Mutations in an antibody Fv modelled against an anti-sigma factor

The target was an anti-sigma factor from Actinomycetota.

Target sequence: MKADEITLTMPRDRAFYTVAHLVLGGLGIRLNLTIENLEDLQLALDAVLERVRETDEVTITLRLKGGEIETAIGPMRDGVGDELEASGGEEVGLRRILDTLVDRVELSPGEGGDWVKLTKAVEVRSE

Starting Fv, with heavy (HC) and light (LC) chains each numbered sequentially: VH: QITLKESGPTLVKPTQTLTLTCTFSGFSLSTINVFVSWIRQPPGKALEWLALIDWEDEKLNNPSLKSRLTVTKDTSKNQVVLTMTNMDPVDTATYYCARGYIGEGFDYWGQGTLVTVSS VL: DIQMTQSPSSLSTSVGDRVTITCRASQGVDKYLAWYQQKPGKAPKLLIYEAFWKGSGVASRFSGSGSGTDFTFTISSLQPEDVATYFCQQVYSDHFTFGQGTKLEIK

Predicted complex (target, then binder):
Amino acid sequence: MKADEITLTMPRDRAFYTVAHLVLGGLGIRLNLTIENLEDLQLALDAVLERVRETDEVTITLRLKGGEIETAIGPMRDGVGDELEASGGEEVGLRRILDTLVDRVELSPGEGGDWVKLTKAVEVRSE
Amino acid sequence: QITLKESGPTLVKPTQTLTLTCTFSGFSLSTINVFVSWIRQPPGKALEWLALIDWEDEKLNNPSLKSRLTVTKDTSKNQVVLTMTNMDPVDTATYYCARGYIGEGFDYWGQGTLVTVSS
Amino acid sequence: DIQMTQSPSSLSTSVGDRVTITCRASQGVDKYLAWYQQKPGKAPKLLIYEAFWKGSGVASRFSGSGSGTDFTFTISSLQPEDVATYFCQQVYSDHFTFGQGTKLEIK
């Protein structure tokens, strides 16, 4: 039994962020997501994409699960785990940015390095 | 706090029909991609998946048990019911219900109920 | 049916040691592989799903890797509370199947 998910593998390049945004936007239309939820996910995705491993490609997986959207991004550059666990200091860290946009942030070892999963509860409009 | 609990008889005679109820809280079976599944484990042996019912009322049954299994849901009561016909002593096991999402494993389990099939 | 074969069937090692358990599927299951821990008299606990994602509340010492037919579960530094039986499970096909289990003990 296969889950409904969208996987995008793209060059690691800011020029391709728009492609990721379009895919997320399409999913948002399909699922009747609110504009606020879509914008929050897009901003969170951008923040994580700035920290991906310096390789040729990055992979993004989108999945609807139990009234939540899960977005997995990887592989990440070294040190993202430390960034996510950092507290204190004068600058707004990655954890604080993501905490304002999504409900849960997870890190797991995966293919090619660590992977980040963002989970946001969404208000899916009924049809 | 998600919970699931199995209820039903703990002793069944051979040839009888077993009916088990899974009562859950903390989630809805109407949530996209969610399912509730039944799994059993004979004493000292491996886990065996039995059946599931998902958020779209789609059902899957273990093919080795074919028509012995029926699974239904009552979303207003947060319940899933397993019916297993023609019970035999080899069906003696702990029966669990568990929640999962399509493509993932079972993230929340009931405590299980031991069902003994004997004369 | 997709058969899942675990190796080893039992393992005895020391606190602090690295533990590796493998699971082989008779057919490709892509990433749709889960690992469970089960202590006597208790329900299984999901540790790893989709081959490498940790379940909720799972300690960092647990990890998984692999895809297709060959999967590995690792405990980086064995703790006393990790004594249990470990199972893999494929959720790729319409008949979910479990491995036979690996019993882990401390010397």

No experiments stand behind these structures and outcomes; all are computed predictions.

The first candidate, with tryptophan in place of HC Asn33 in CDR-H1, seemed to hurt predicted binding. Neither it nor the starting Fv could be placed reliably on the target, so no contact explained why the bulky ring fared worse than the small amide. The starting Fv remained the working design.

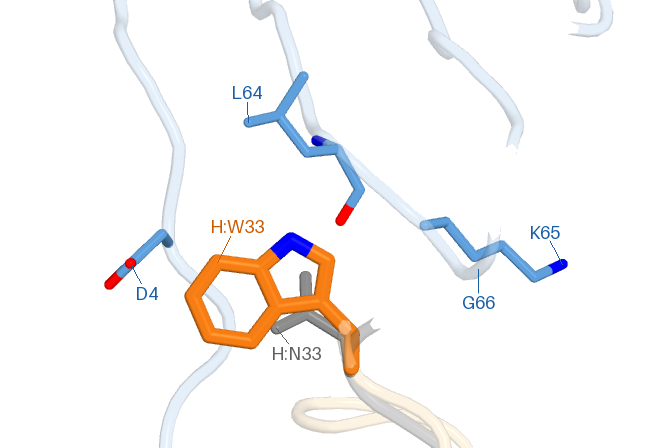
Tryptophan in place of HC Asn33, with the old side chain gray, the new one orange, and target Asp4, Leu64, Lys65 and Gly66 blue. Throughout, dashed lines are the polar contacts of just the one model drawn; only those that persist from model to model count as bonds in the text.

Owing to asparagine in place of LC Trp53 in CDR-L2, the modelled complex weakened. The mutation removed a broad aromatic surface, but with the binding geometry uncertain before and after, lost packing was only a possible cause.

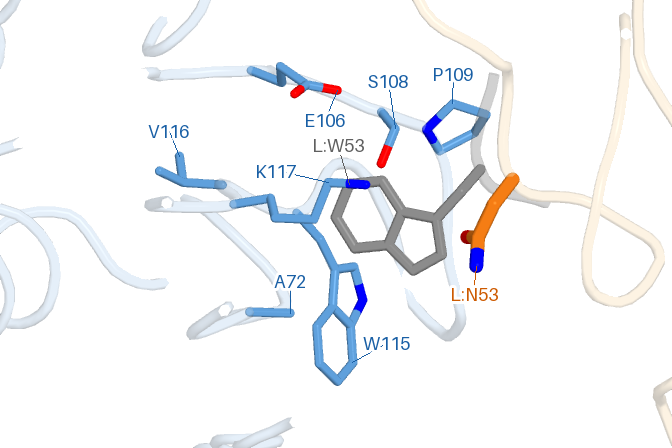
Asparagine in place of LC Trp53, with target Ala72, Ser108, Trp115, Val116 and Lys117.

With methionine in place of LC Asp94 in CDR-L3, the binder's hold was predicted to loosen. A flexible hydrophobic chain replaced a negative charge, and no dependable arrangement emerged to explain the decline.

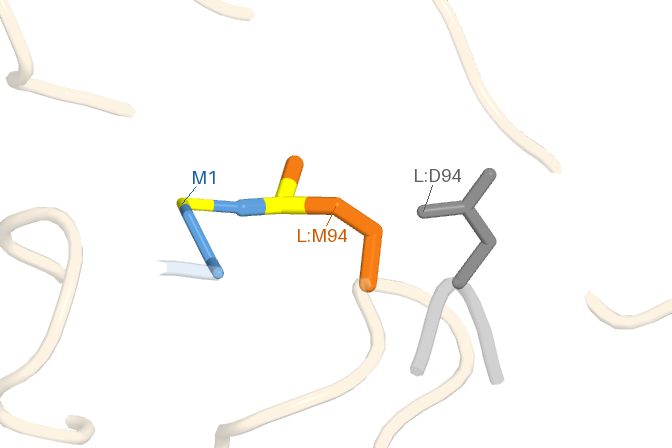
Methionine in place of LC Asp94, with target Met1 and the old binder overlaid on the new pose.

Predicted affinity for serine in place of LC Phe52 in CDR-L2 was compromised. Serine offers far less nonpolar surface than a phenyl ring, although the Fv's position was too uncertain to identify a lost contact.

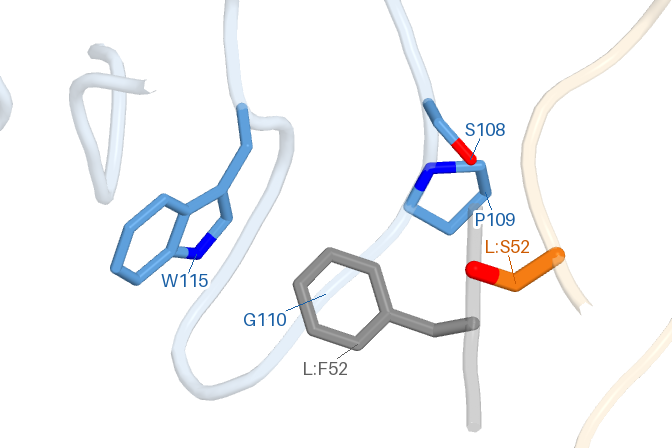
Serine in place of LC Phe52, with target Ser108, Pro109, Gly110 and Trp115.

Aspartate in place of LC Ser93 in CDR-L3 seemed to matter little for predicted binding. The added negative charge left the placement unresolved, and the starting Fv was kept.

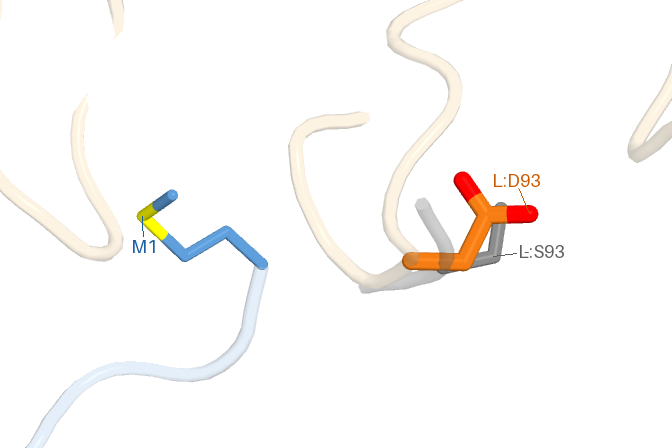
Aspartate in place of LC Ser93, with target Met1.

As a result of arginine in place of HC Glu104 in CDR-H3, the computed complex weakened. The mutation reversed a charge and lengthened the side chain, but neither model was reliable enough to show which change mattered.

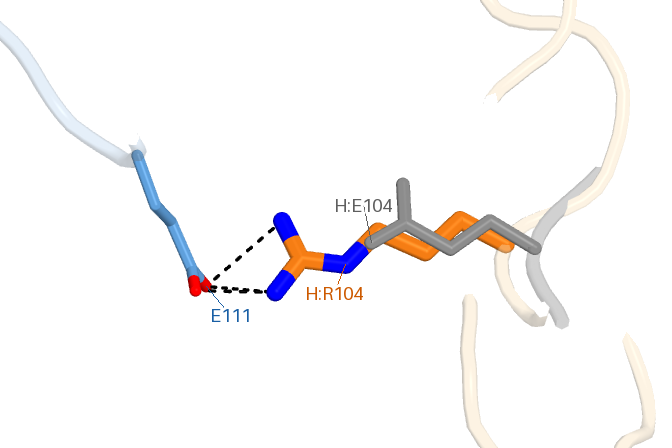
Arginine in place of HC Glu104, with target Glu111 and the old binder overlaid on the new pose.

When arginine stood in place of LC Lys54 in CDR-L2, the binder's hold was expected to tighten. The Fv now adopted a well-defined position, in which LC Arg54 hydrogen-bonded to the backbone of target Leu107 while its own backbone bonded to target Ser108. Lysine is also positive, so the gain probably came from the reach and hydrogen-bonding geometry of the guanidinium group. This candidate became the working design.

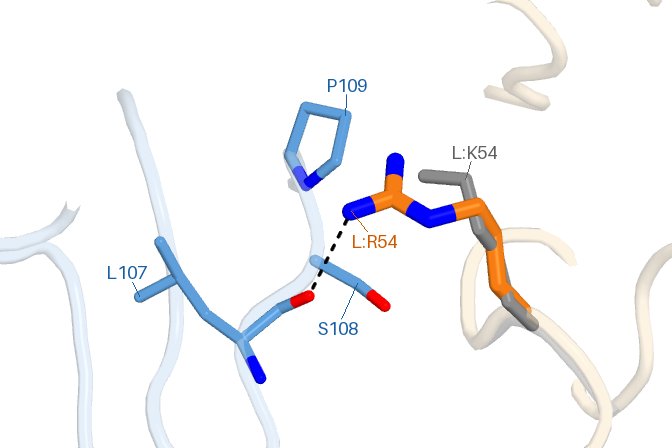
Arginine in place of LC Lys54, with target Leu107, Ser108 and Pro109.

Computed affinity fell with methionine in place of HC Ile102 in CDR-H3. The isoleucine had rested against target Met1, Lys2 and Ala3, with its backbone hydrogen-bonded to target Arg63. With methionine the placement became uncertain, suggesting that a compact, branched side chain suited the target's N-terminus better than a flexible one.

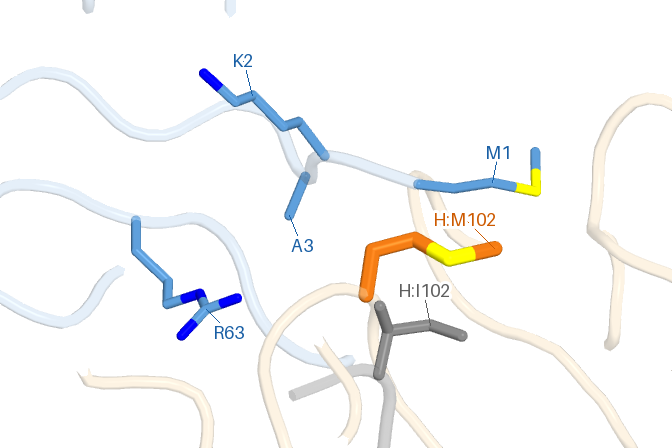
Methionine in place of HC Ile102, with target Met1, Lys2, Ala3 and Arg63.

Aspartate in place of HC Asn33 appeared to help predicted binding greatly. The asparagine had hydrogen-bonded to the backbone of target Leu64, whereas the aspartate formed a salt bridge with target Arg63. The benefit likely came from adding a complementary charge at nearly the same size, something the earlier tryptophan could not do. The mutation joined LC Arg54 in the working design.

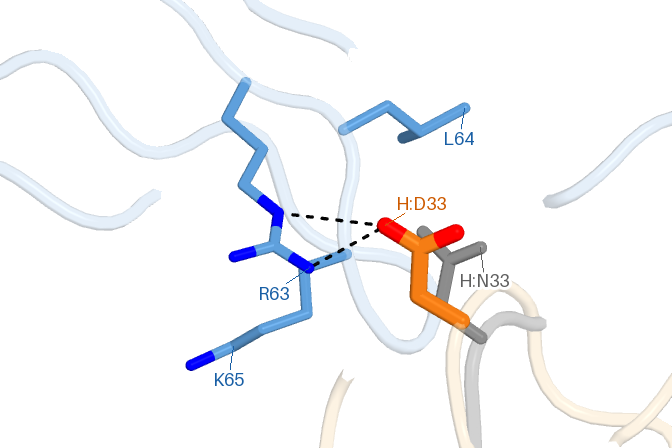
Aspartate in place of HC Asn33, with target Arg63, Leu64 and Lys65.

Owing to arginine in place of LC Lys31 in CDR-L1, the modelled complex weakened sharply. The lysine had formed a salt bridge with target Glu5, and with arginine the Fv had no reliable placement. Positive charge alone was evidently insufficient, perhaps because the larger head group fitted poorly here.

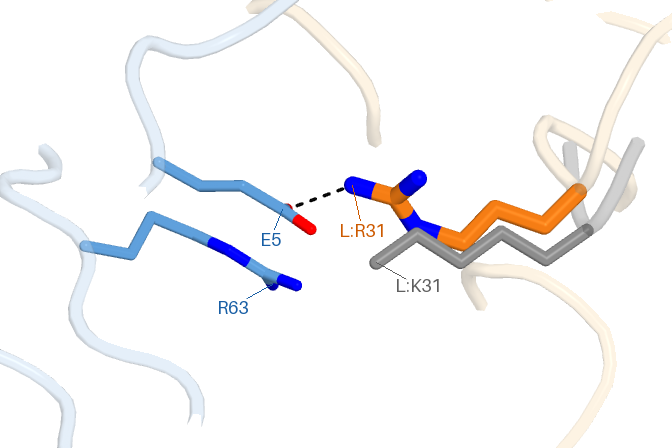
Arginine in place of LC Lys31, with target Glu5 and Arg63.

With isoleucine in place of LC Arg54, the predicted hold loosened greatly. The arrangement that included hydrogen bonds to target Leu107 and Ser108 gave way to an uncertain one. An isoleucine side chain cannot donate a hydrogen bond, and together with the lysine result this pointed to a specific preference for arginine.

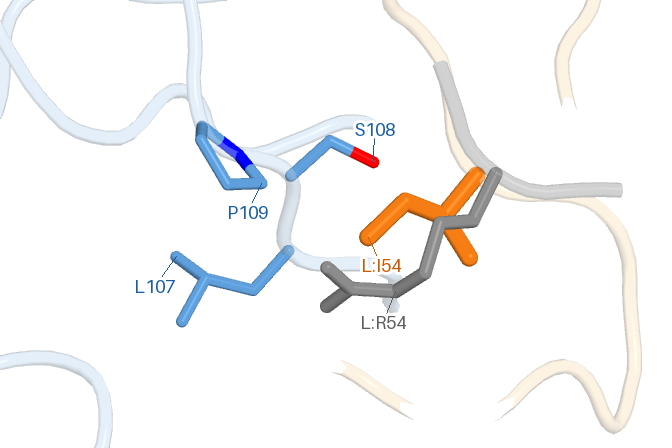
Isoleucine in place of LC Arg54, with target Leu107, Ser108 and Pro109.

Predicted affinity for lysine in place of HC Glu58 in CDR-H2 was improved. Neither residue touched the target consistently, and elsewhere HC Ile102 lost its contact with target Ala3, so the contacts did not explain the gain. A longer-range electrostatic effect on this acidic target was one possibility. The mutation was carried into the working design.

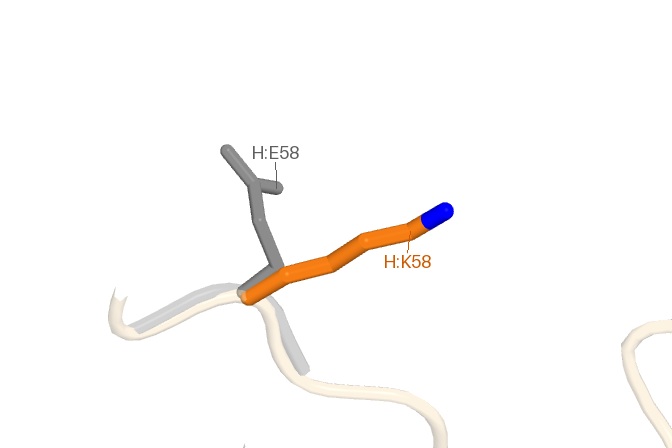
Lysine in place of HC Glu58, with no target residue near enough to be drawn.

Leucine in place of HC Asp33 seemed to hurt predicted binding severely. It lay against target Lys65 but gave up the salt bridge to target Arg63. HC Ile102 regained contact with target Ala3 while losing its backbone hydrogen bond to target Arg63, which now sat close to the like-charged LC Lys31. The added packing apparently could not compensate for depriving that arginine of polar partners.

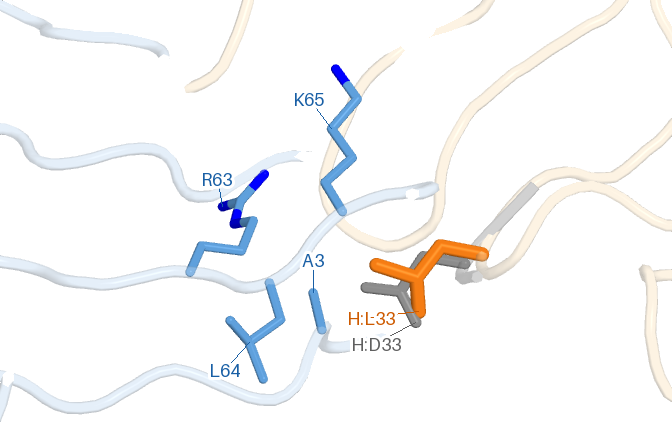
Leucine in place of HC Asp33, with target Ala3, Arg63, Leu64 and Lys65.

Aspartate in place of LC Tyr32 in CDR-L1 made the computed complex much weaker. The ring had lain against target Lys2, whereas the short aspartate only grazed target Met1 and Lys2. Also lost were the salt bridges from HC Asp33 to target Arg63 and from LC Lys31 to target Glu5, and the contact of HC Ile32 with target Leu64. Losses in both chains suggested that the tyrosine helped seat the whole Fv.

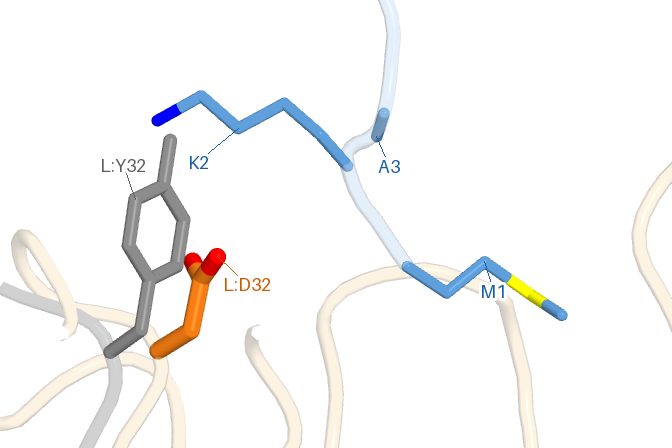
Aspartate in place of LC Tyr32, with target Met1, Lys2 and Ala3.

When isoleucine stood in place of LC Val91 in CDR-L3, the hold was expected to loosen greatly. The main-chain hydrogen bond with target Met1 survived, but HC Ile32, Asp33 and Leu60 lost their respective contacts with target Leu64, Arg63 and Met1. LC Lys31 also came close to the positive target Arg63. The extra carbon may have shifted how the two domains met the target.

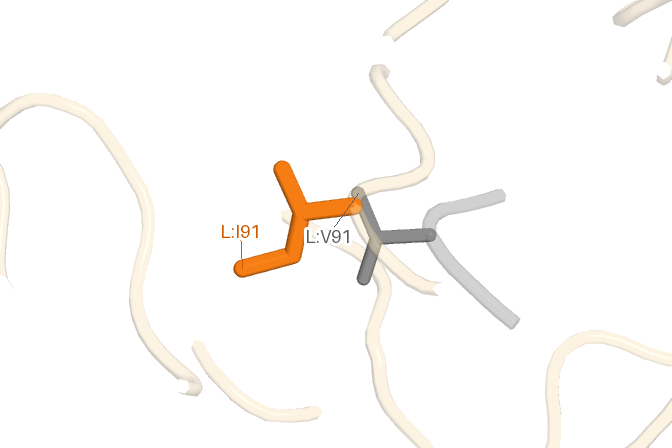
Isoleucine in place of LC Val91, with no target residue near enough to be drawn.

The best design overall carried LC Arg54, HC Asp33 and HC Lys58. It was predicted to bind far better than the starting Fv, and its interface was modelled with confidence.

Final sequence: VH: QITLKESGPTLVKPTQTLTLTCTFSGFSLSTIDVFVSWIRQPPGKALEWLALIDWEDKKLNNPSLKSRLTVTKDTSKNQVVLTMTNMDPVDTATYYCARGYIGEGFDYWGQGTLVTVSS VL: DIQMTQSPSSLSTSVGDRVTITCRASQGVDKYLAWYQQKPGKAPKLLIYEAFWRGSGVASRFSGSGSGTDFTFTISSLQPEDVATYFCQQVYSDHFTFGQGTKLEIK

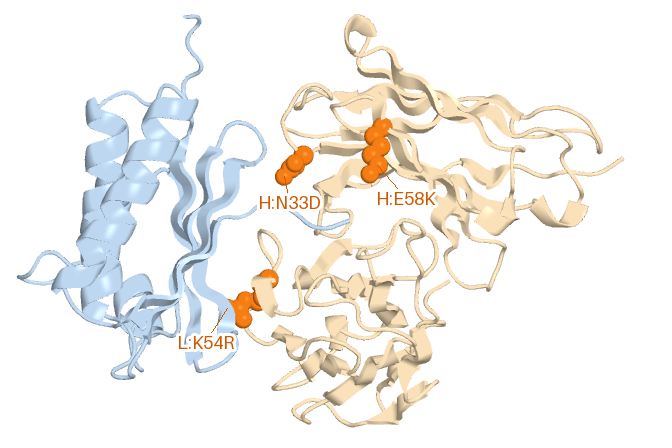
The whole final complex, with the target pale blue, the binder pale orange, and side chains that differ from the start as orange spheres.

The predictions favored a binder that offered acidic partners to target Arg63. HC Asp33 was the best-supported example, joined by LC Glu50 and by HC Glu104, which also paired with target Lys65. Along the target strands bearing Leu107 and Trp115, they favored arginine at LC 54 for bonding to the backbone and aromatic rings at LC 52 and 53 for packing. In the final model, LC Phe52 covered target Gly110 and Trp115, while LC Trp53 lay across target Ala72, Ser108 and Trp115 through Lys117. Around the target's N-terminus, the preferred residues were a branched isoleucine at HC 102, an aromatic tyrosine at LC 32, a small valine at LC 91 and a lysine at LC 31 opposite target Glu5. Lysine was also preferred to glutamate at HC 58, without a lasting contact.

The predictions argued against replacing the interface aromatics with small polar residues, or giving up the negative charge at HC 33, HC 104 or LC 94. They also argued against assuming that similar side chains were interchangeable, since methionine at HC 102, arginine at LC 31 and isoleucine at LC 91 each kept the original chemical character and still reduced predicted binding.